Side-chain swaps in an antibody Fv against UPF0102 protein DW741_03925

The surface this antibody covers on UPF0102 protein DW741_03925, from Eubacteriales, is a helix face bearing leucines and polar side chains, bordered by strand residues and by loops with charged groups. All structures and binding outcomes here are computed, not measured.

Target, possibly one domain of the protein: MNTTLAGKRGEALAAEYLRKKGYTLLEAGYRSRYGEIDLIVKKRGIVAMVEVKSRKSDRFAKALEAVDAHKQQRLRLTALQWLGEQEKPPQIRFDVIEVYPGGEIHHLENAFE

Starting Fv: VH: EVQLVESGGGLVQPGGSLRLSCAASGFTISSYEMSWVRQAPGKGLEWVSVIYKRGSTKYADSVKGRFTISRHNSKNTLYLQMNSLRAEDTAVYYCARNDYGFDVWGQGTTVTVSS VL: DIVMTQSPSFLSASVGDRVTITCRASQGVYLNLLAWYQQKPGKAPKLLIYAAAMLQSGVPSRFSGSGSGTEFTLTISSLQPEDFATYYCQQQGYNSPSTFGQGTKLEIK

A model of the two together, with the target as the first chain:
């Protein structure tokens, strides 16, 4: 879970955006010994492991620049823990949601594998 | 201290049977995926079988129908029942714990299938 | 089944050398669950790297892993005398069979 005020607002906006797009929220701030997944959501049998990024400027945001290889692996290992808790593990993907000043959202599906 | 110790290997004729044991200490085997891996003399590693935390199992095609993996949770022991043994089953057999990788291995027990 | 192919199968190198071993999968490795093992004669394998790039506790930092999808690399940055061994990659499988590469024997030049 993001502990800054801006980060908490960004996660709330992202969750509302996803709800409006038809996703069901399964978890918020899901943790393992390796890290944390900001949001876990489901739509049509596919589960998205979502990293939420709050951006300071519209002109310089790149989702993949902010999720380096080390962070990506921590997210994969945390997702594996969540998968191990499921009776019938679903197909998963890793998404990034960028939240910009003024509340604009960019949703990047399959940001990494 | 986390440890796995295999036993039960030996010399057996083709078509024979053998049961391998793997005693675990320092952790609860039902809390992890447990696998058997074998290595024929001078050859590489070959995965043989897994028992998952929830008790389901899978097998390599080369042993399917002949080998059975099981565990006894109160004895903290993993087993491999090997039936209809063939010369190509000759190998060192390791048990291994899986925790995002096979992080604990036993020392191995040798199975020789020979006339 | 996922076929794991290592290259080279055999490598001769000197103490202090930088060594690279490559592992190629016939299809994408689920969640980059790719492990590297070291094995010395008469001994059980030892886990070096899990999940493609995560260093196992107690393994020297001269070992590193990289790669994703179908191609993975183990690197030893400065070879030590105790590093002469056979190295294996392994895709873990997720609710499916695991497979090992055929191995790379690293010998002293």
């Amino acid at each position: 879970m993001n502990t800054t005020l801006a980060g908490k607002r960004g996660e709330a906006l992202a969750a509302e955006y996803l709800r409006k797009k038809g996703y069901t929220l399964l978890e918020a701030g899901y943790r393992s010994r390796y890290g944390e997944i900001d949001l876990i959501v489901k739509k049509r049998g596919i589960v998205a492991m979502v990293e939420v990024k709050s951006r300071k400027s519209d002109r310089f945001a790149k989702a993949l620049e902010a999720v380096d290889a080390h962070k990506q692996q921590r997210l994969r290992l945390t997702a594996l823990q969540w998968l191990g808790e499921q009776e019938k593990p679903p197909q998963i993907r890793f998404d990034v949601i960028e939240v910009y000043p003024g509340g604009e959202i960019h949703h990047l599906e399959n940001a990494f594998e | 201290e986390v440890q796995l110790v295999e036993s039960g290997g030996g010399l057996v004729q083709p078509g024979g049977s053998l049961r391998l044991s793997c005693a675990a200490s320092g952790f609860t085997i039902s809390s992890y995926e447990m696998s058997w891996v074998r290595q024929a003399p001078g050859k590489g590693l070959e995965w043989v079988s897994v028992i998952y935390k929830r008790g389901s199992t899978k097998y390599a095609d080369s042993v399917k129908g002949r080998f059975t993996i099981s565990r006894h949770n109160s004895k903290n022991t993993l087993y491999l029942q090997m039936n209809s043994l063939r010369a190509e089953d000759t190998a060192v057999y390791y048990c291994a714990r899986n925790d995002y990788g096979f992080d604990v291995w036993g020392q191995g027990t040798t199975v020789t299938v020979s006339s | 089944d996922i076929v794991m192919t290592q290259s080279p199968s055999f490598l001769s190198a000197s103490v202090g050398d930088r060594v690279t071993i490559t592992c190629r999968a016939s299809q994408g490795v689920y969640l980059n669950l790719l492990a590297w093992y070291q094995q010395k004669p008469g001994k059980a394998p030892k886990l070096l790297i899990y999940a493609a790039a995560m260093l196992q506790s107690g393994v020297p930092s001269r070992f590193s892993g990289s790669g994703s999808g179908t191609e993975f690399t183990l690197t030893i940055s400065s070879l030590q005398p105790e590093d002469f061994a056979t190295y294996y990659c392994q895709q873990q499988g997720y609710n499916s069979p695991s497979t090992f590469g055929q191995g790379t024997k690293l010998e002293i030049k």

The prefixes H: and L: mark the antibody's heavy and light chains, and residues without a prefix belong to the target. Numbering runs sequentially along each chain. Each mutant is built on and compared with the current lead, initially the starting Fv.

1. Q: H:D99 forms a salt bridge with R33, and L:Y94 rests against L80, L83 and P89. What follows from swapping H:D to E at position 99 and L:Y to T at position 94? A: Predicted affinity is lower, and no reliable pose emerges. Threonine may be too short to cover the tyrosine's nonpolar patch, but either swap could be responsible.

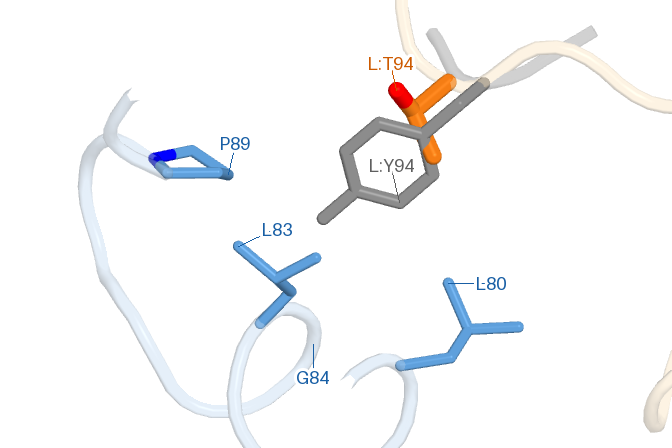
The swap L:Y to T at position 94 near L80, L83, G84 and P89, with the old side chain gray, the new one orange and target residues blue. Here and below, any dashes link polar atoms that lie close in one sampled model; the discussion ignores those that don't recur across predictions.

2. Q: L:L31, in CDR-L1, nestles among R76, L80, I92 and F94. How does L:L to S at position 31 fare? A: It is predicted to weaken binding greatly. The mutant's placement is uncertain, but a small polar serine probably leaves this largely hydrophobic site unfilled.

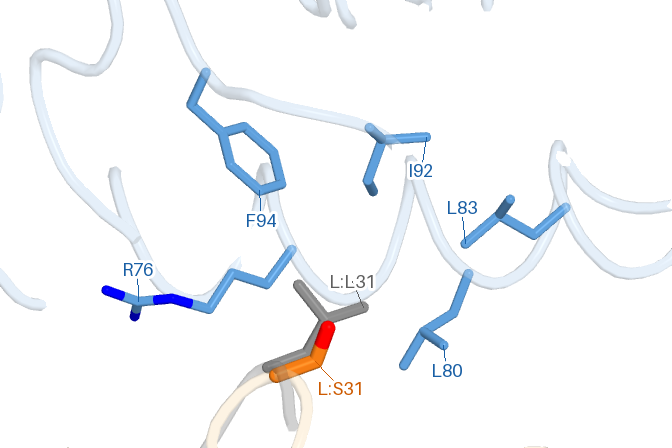
L:L to S at position 31, laid onto the lead's pose, with R76, L80, L83, I92 and F94.

3. Q: H:R54 makes a salt bridge with E87. H:Y100 touches Y34, L77 and L80 and hydrogen-bonds to the L77 backbone. What about H:R to Y at position 54 with H:Y to W at position 100? A: The pair is computed to be strongly unfavorable and yields no dependable pose. Lost charge or tryptophan's bulk could contribute.

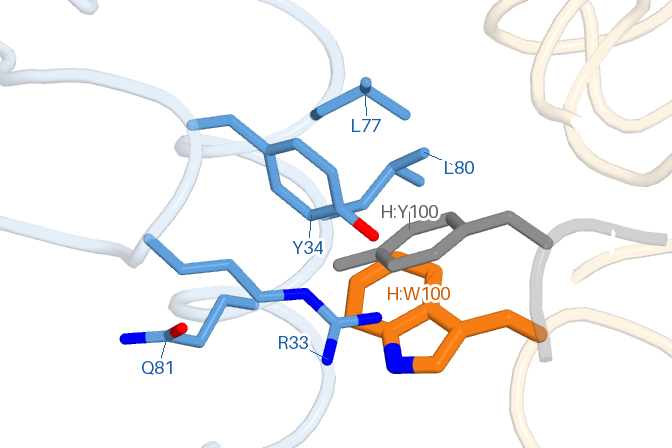
H:Y to W at position 100, with R33, Y34, L77, L80 and Q81.

4. Q: H:Y100 and L:L31 both contact L80. What happens with H:Y to F at position 100 plus L:L to G at position 31? A: Predicted affinity is much lower, and the binding arrangement is unresolved. Glycine removes the side chain that reached I92 and F94, a plausible cause, although the tyrosine hydroxyl disappears too.

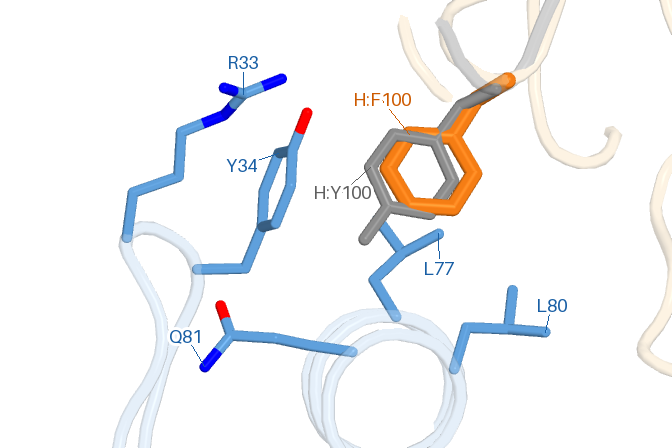
H:Y to F at position 100, overlaid on the lead's pose, with R33, Y34, L77, L80 and Q81.

5. Q: What does H:Y to F at position 100 do alone, where tyrosine hydrogen-bonds to the L77 backbone? A: It is predicted to weaken binding, again without a trustworthy pose. An aromatic ring here may need that hydrogen bond to sit well. The loss is smaller than in mutant 4, suggesting that glycine added its own cost.

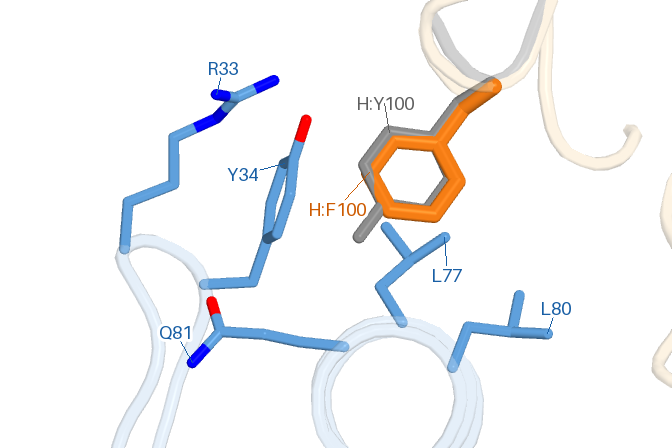
H:Y to F at position 100, beside R33, Y34, L77, L80 and Q81.

6. Q: H:D99 pairs with R33, while L:N32 only grazes Q73 and R76. What comes of H:D to E at position 99 with L:N to I at position 32? A: Predicted affinity is far lower, and the contacts cannot be assigned. Branched, nonpolar isoleucine might suit these polar neighbors or the loop's shape poorly, but its share is unknown.

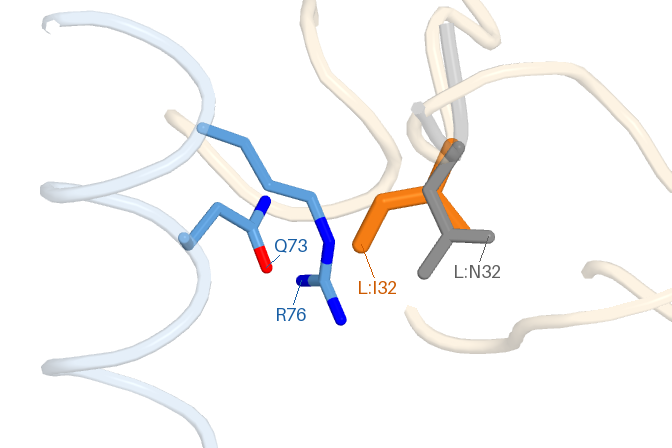
L:N to I at position 32, with Q73 and R76.

7. Q: L:Y30 brushes L83 and I92. What is the effect of L:Y to V at position 30? A: The swap is computed to be unfavorable, with no settled pose. Such faint original contacts do not explain the loss, though an aromatic ring may help support CDR-L1.

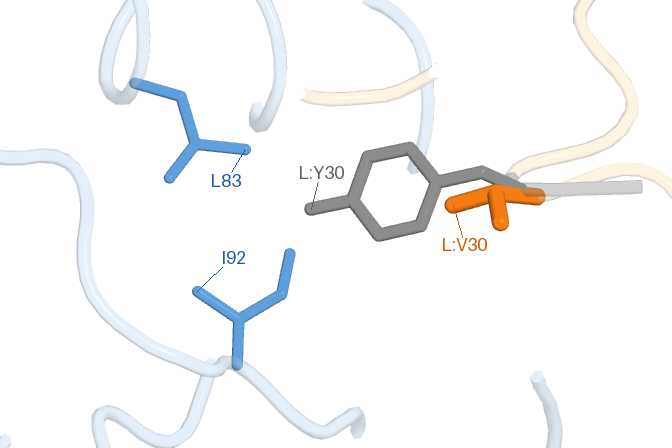
L:Y to V at position 30, with L83 and I92.

8. Q: H:R54, in CDR-H2, lies against E87 and pairs with its charge. How does H:R to N at position 54 compare? A: Predicted affinity is essentially unchanged, so the starting Fv remains the current lead. Asparagine makes only glancing contact with E87. The salt bridge apparently contributes little, perhaps because water competes for both charges.

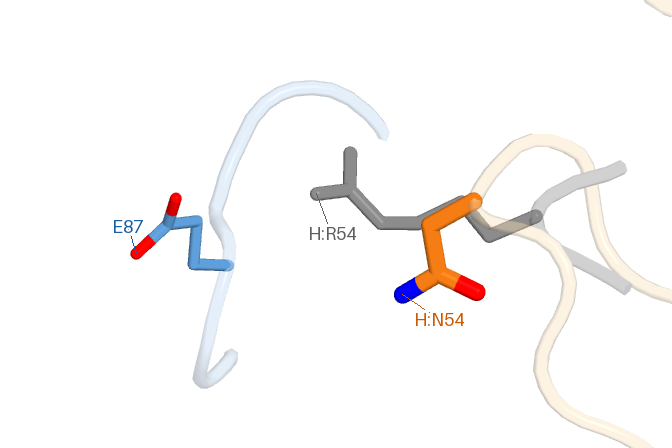
H:R to N at position 54, with E87.

9. Q: L:Y30 skims L83 and I92, and L:L31 sits against R76, L80, I92 and F94. What results from L:Y to F at position 30 with L:L to F at position 31? A: The pair is predicted to strengthen binding and becomes the current lead. L:F30 meets L80, L:F31 keeps the leucine's partners, and the backbones of L:F31 and L:N32 hydrogen-bond to Q73. L:M54 loses L77, and L:Y94 loses L83. Fuller hydrophobic packing and a better-seated loop may explain the gain, which cannot be credited to either swap alone.

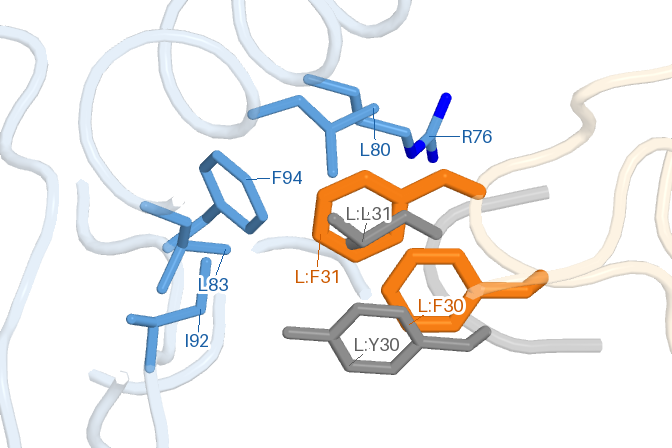
L:Y to F at position 30 and L:L to F at position 31, with R76, L80, L83, I92 and F94.

10. Q: H:D99 still bridges to R33, and L:Y94 now leans on L80. What about H:D to Q at position 99 together with L:Y to I at position 94? A: This mutant is computed to be highly unfavorable and cannot be placed with confidence. Neutral glutamine cannot form the salt bridge, and isoleucine lacks the ring's reach, so either may matter.

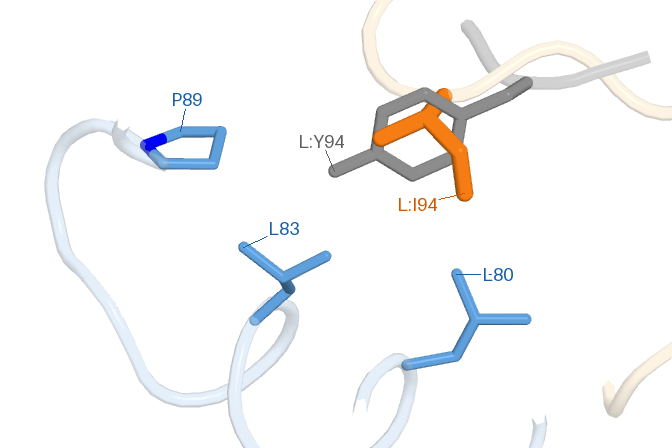
L:Y to I at position 94, with L80, L83 and P89.

11. Q: L:A53, in CDR-L2, has no consistent contact with the target. What does L:A to I at position 53 do? A: Predicted affinity is higher, and this mutant takes over as the current lead. Isoleucine packs against A69, H70 and Q73, and its backbone hydrogen-bonds to H70. The larger side chain probably buries helix surface that alanine could not reach.

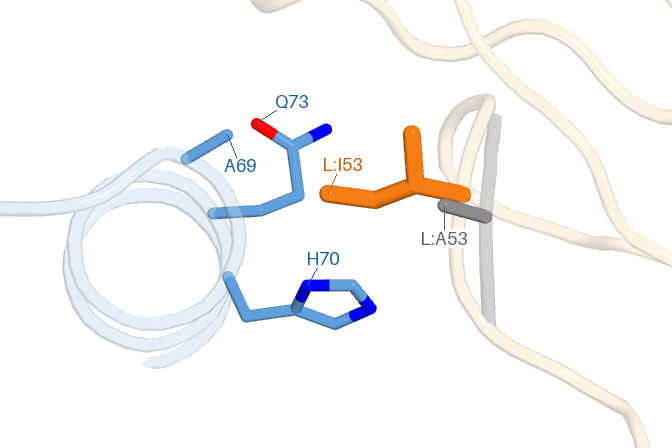
L:A to I at position 53, with A69, H70 and Q73.

12. Q: L:F31 contacts R76, L80, I92 and F94, and its backbone bonds to Q73. How does L:F to D at position 31 turn out? A: It is predicted to weaken binding sharply. The backbone bond survives, but the side-chain packing vanishes. L:N32 also loses its bond to Q73, and L:L33 leaves L80. Despite nearby R76, this site appears to need nonpolar bulk, consistent with the serine and glycine mutants.

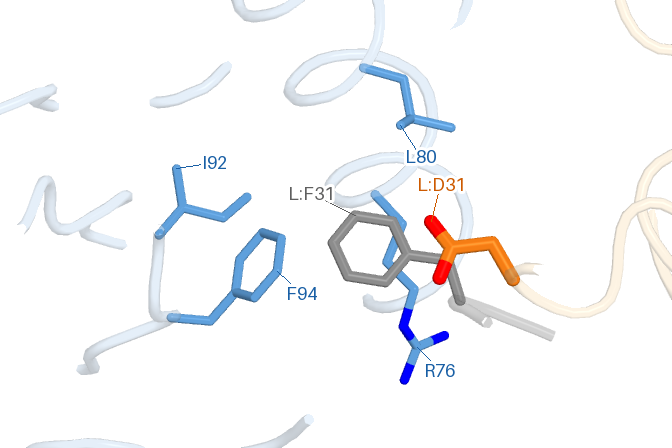
L:F to D at position 31, with R76, L80, I92 and F94.

13. Q: H:Y100, in CDR-H3, touches Y34, L77 and L80 and bonds to the L77 backbone. What follows from H:Y to I at position 100? A: The swap is computed to be favorable and is kept in the current lead. Isoleucine retains Y34 and L77, giving up L80 and the hydrogen bond, while L:F31 gains L83. That bond is evidently dispensable. A compact aliphatic group may let the interface settle where phenylalanine did not, although phenylalanine was tried in an earlier lead.

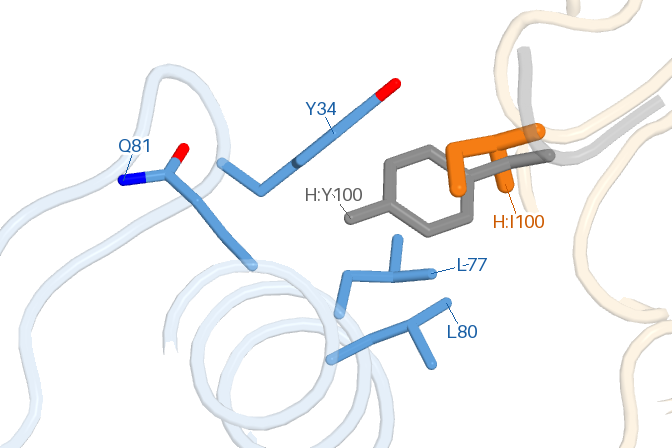
H:Y to I at position 100, with Y34, L77, L80 and Q81.

14. Q: H:D99 pairs with R33, and the L:N32 backbone bonds to Q73. What happens with H:D to E at position 99 and L:N to D at position 32? A: Predicted affinity is lower. H:E99 keeps the salt bridge and adds a hydrogen bond to Y34, and L:M54 gains H70. However, L:D32 only brushes Q73 and R76, L:F31 loses L83, and L:A51 stops packing against Q73. Loosened light-chain contacts may outweigh the additions, though neither swap is isolated.

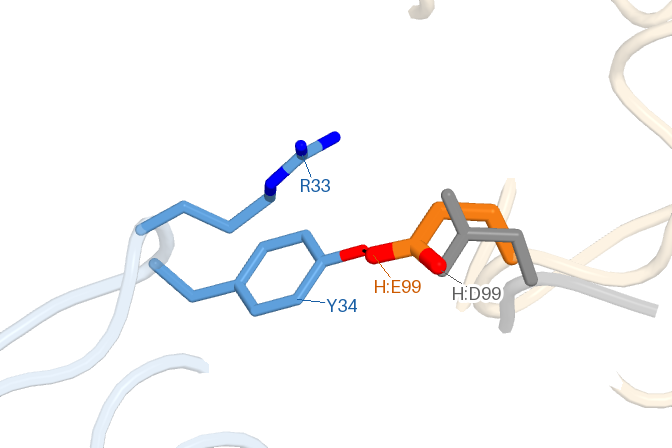
H:D to E at position 99, with R33 and Y34.

15. Q: H:I100 contacts Y34 and L77, and L:I53 covers A69, H70 and Q73. What comes of H:I to L at position 100 with L:I to G at position 53? A: The combination is predicted to weaken binding substantially. Leucine keeps the same partners, whereas glycine holds no stable contact. L:M54 regains L77, and L:F31 loses L83. Removing L:I53 is the likelier cause, given mutant 11, but leucine may contribute.

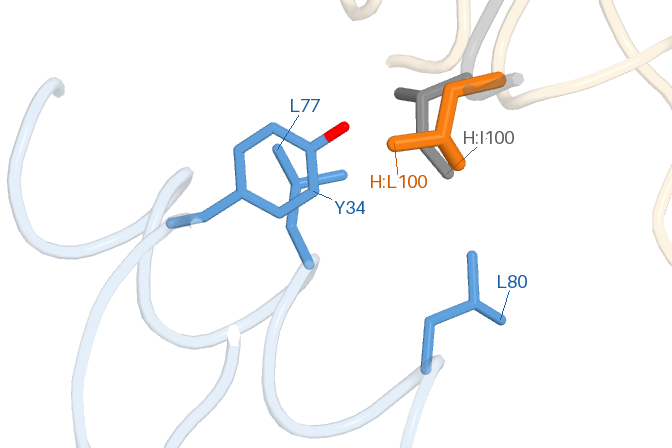
H:I to L at position 100, with Y34, L77 and L80.

The best design overall is mutant 13, which carries L:F30, L:F31, L:I53 and H:I100. Its predicted affinity is much higher than that of the starting Fv, and its interface is modelled with confidence.

Final Fv: VH: EVQLVESGGGLVQPGGSLRLSCAASGFTISSYEMSWVRQAPGKGLEWVSVIYKRGSTKYADSVKGRFTISRHNSKNTLYLQMNSLRAEDTAVYYCARNDIGFDVWGQGTTVTVSS VL: DIVMTQSPSFLSASVGDRVTITCRASQGVFFNLLAWYQQKPGKAPKLLIYAAIMLQSGVPSRFSGSGSGTEFTLTISSLQPEDFATYYCQQQGYNSPSTFGQGTKLEIK

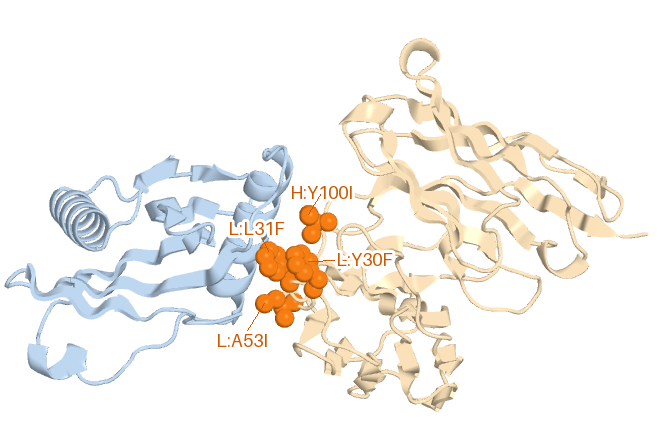
The final complex, with the target pale blue, the binder pale orange and side chains that differ from the start as orange spheres.

On this target, the predictions favor hydrophobic side chains along the helix, supported by backbone hydrogen bonds. They favor a large nonpolar residue at L:31, where phenylalanine meets R76, L80, L83, I92 and F94, with an aromatic neighbor at L:30. Isoleucine suits both L:53, against A69, H70 and Q73, and H:100, against Y34 and L77. Around these, L:F31, L:N32 and L:A51 bond to Q73 through their backbones, L:L33 and L:Y94 cover L80, and L:Y50 meets Y34.

Keeping H:D99 opposite R33, along with L:N32 and L:Y94, is the cautious choice, since every mutant altering them has lower predicted affinity, though none tests them singly. H:R54, finally modelled bonding to the G84 backbone, tolerates asparagine in the starting Fv. The predictions argue against small or charged residues at L:31, valine at L:30, phenylalanine at H:100 and, less certainly, tryptophan at H:100 or glycine at L:53.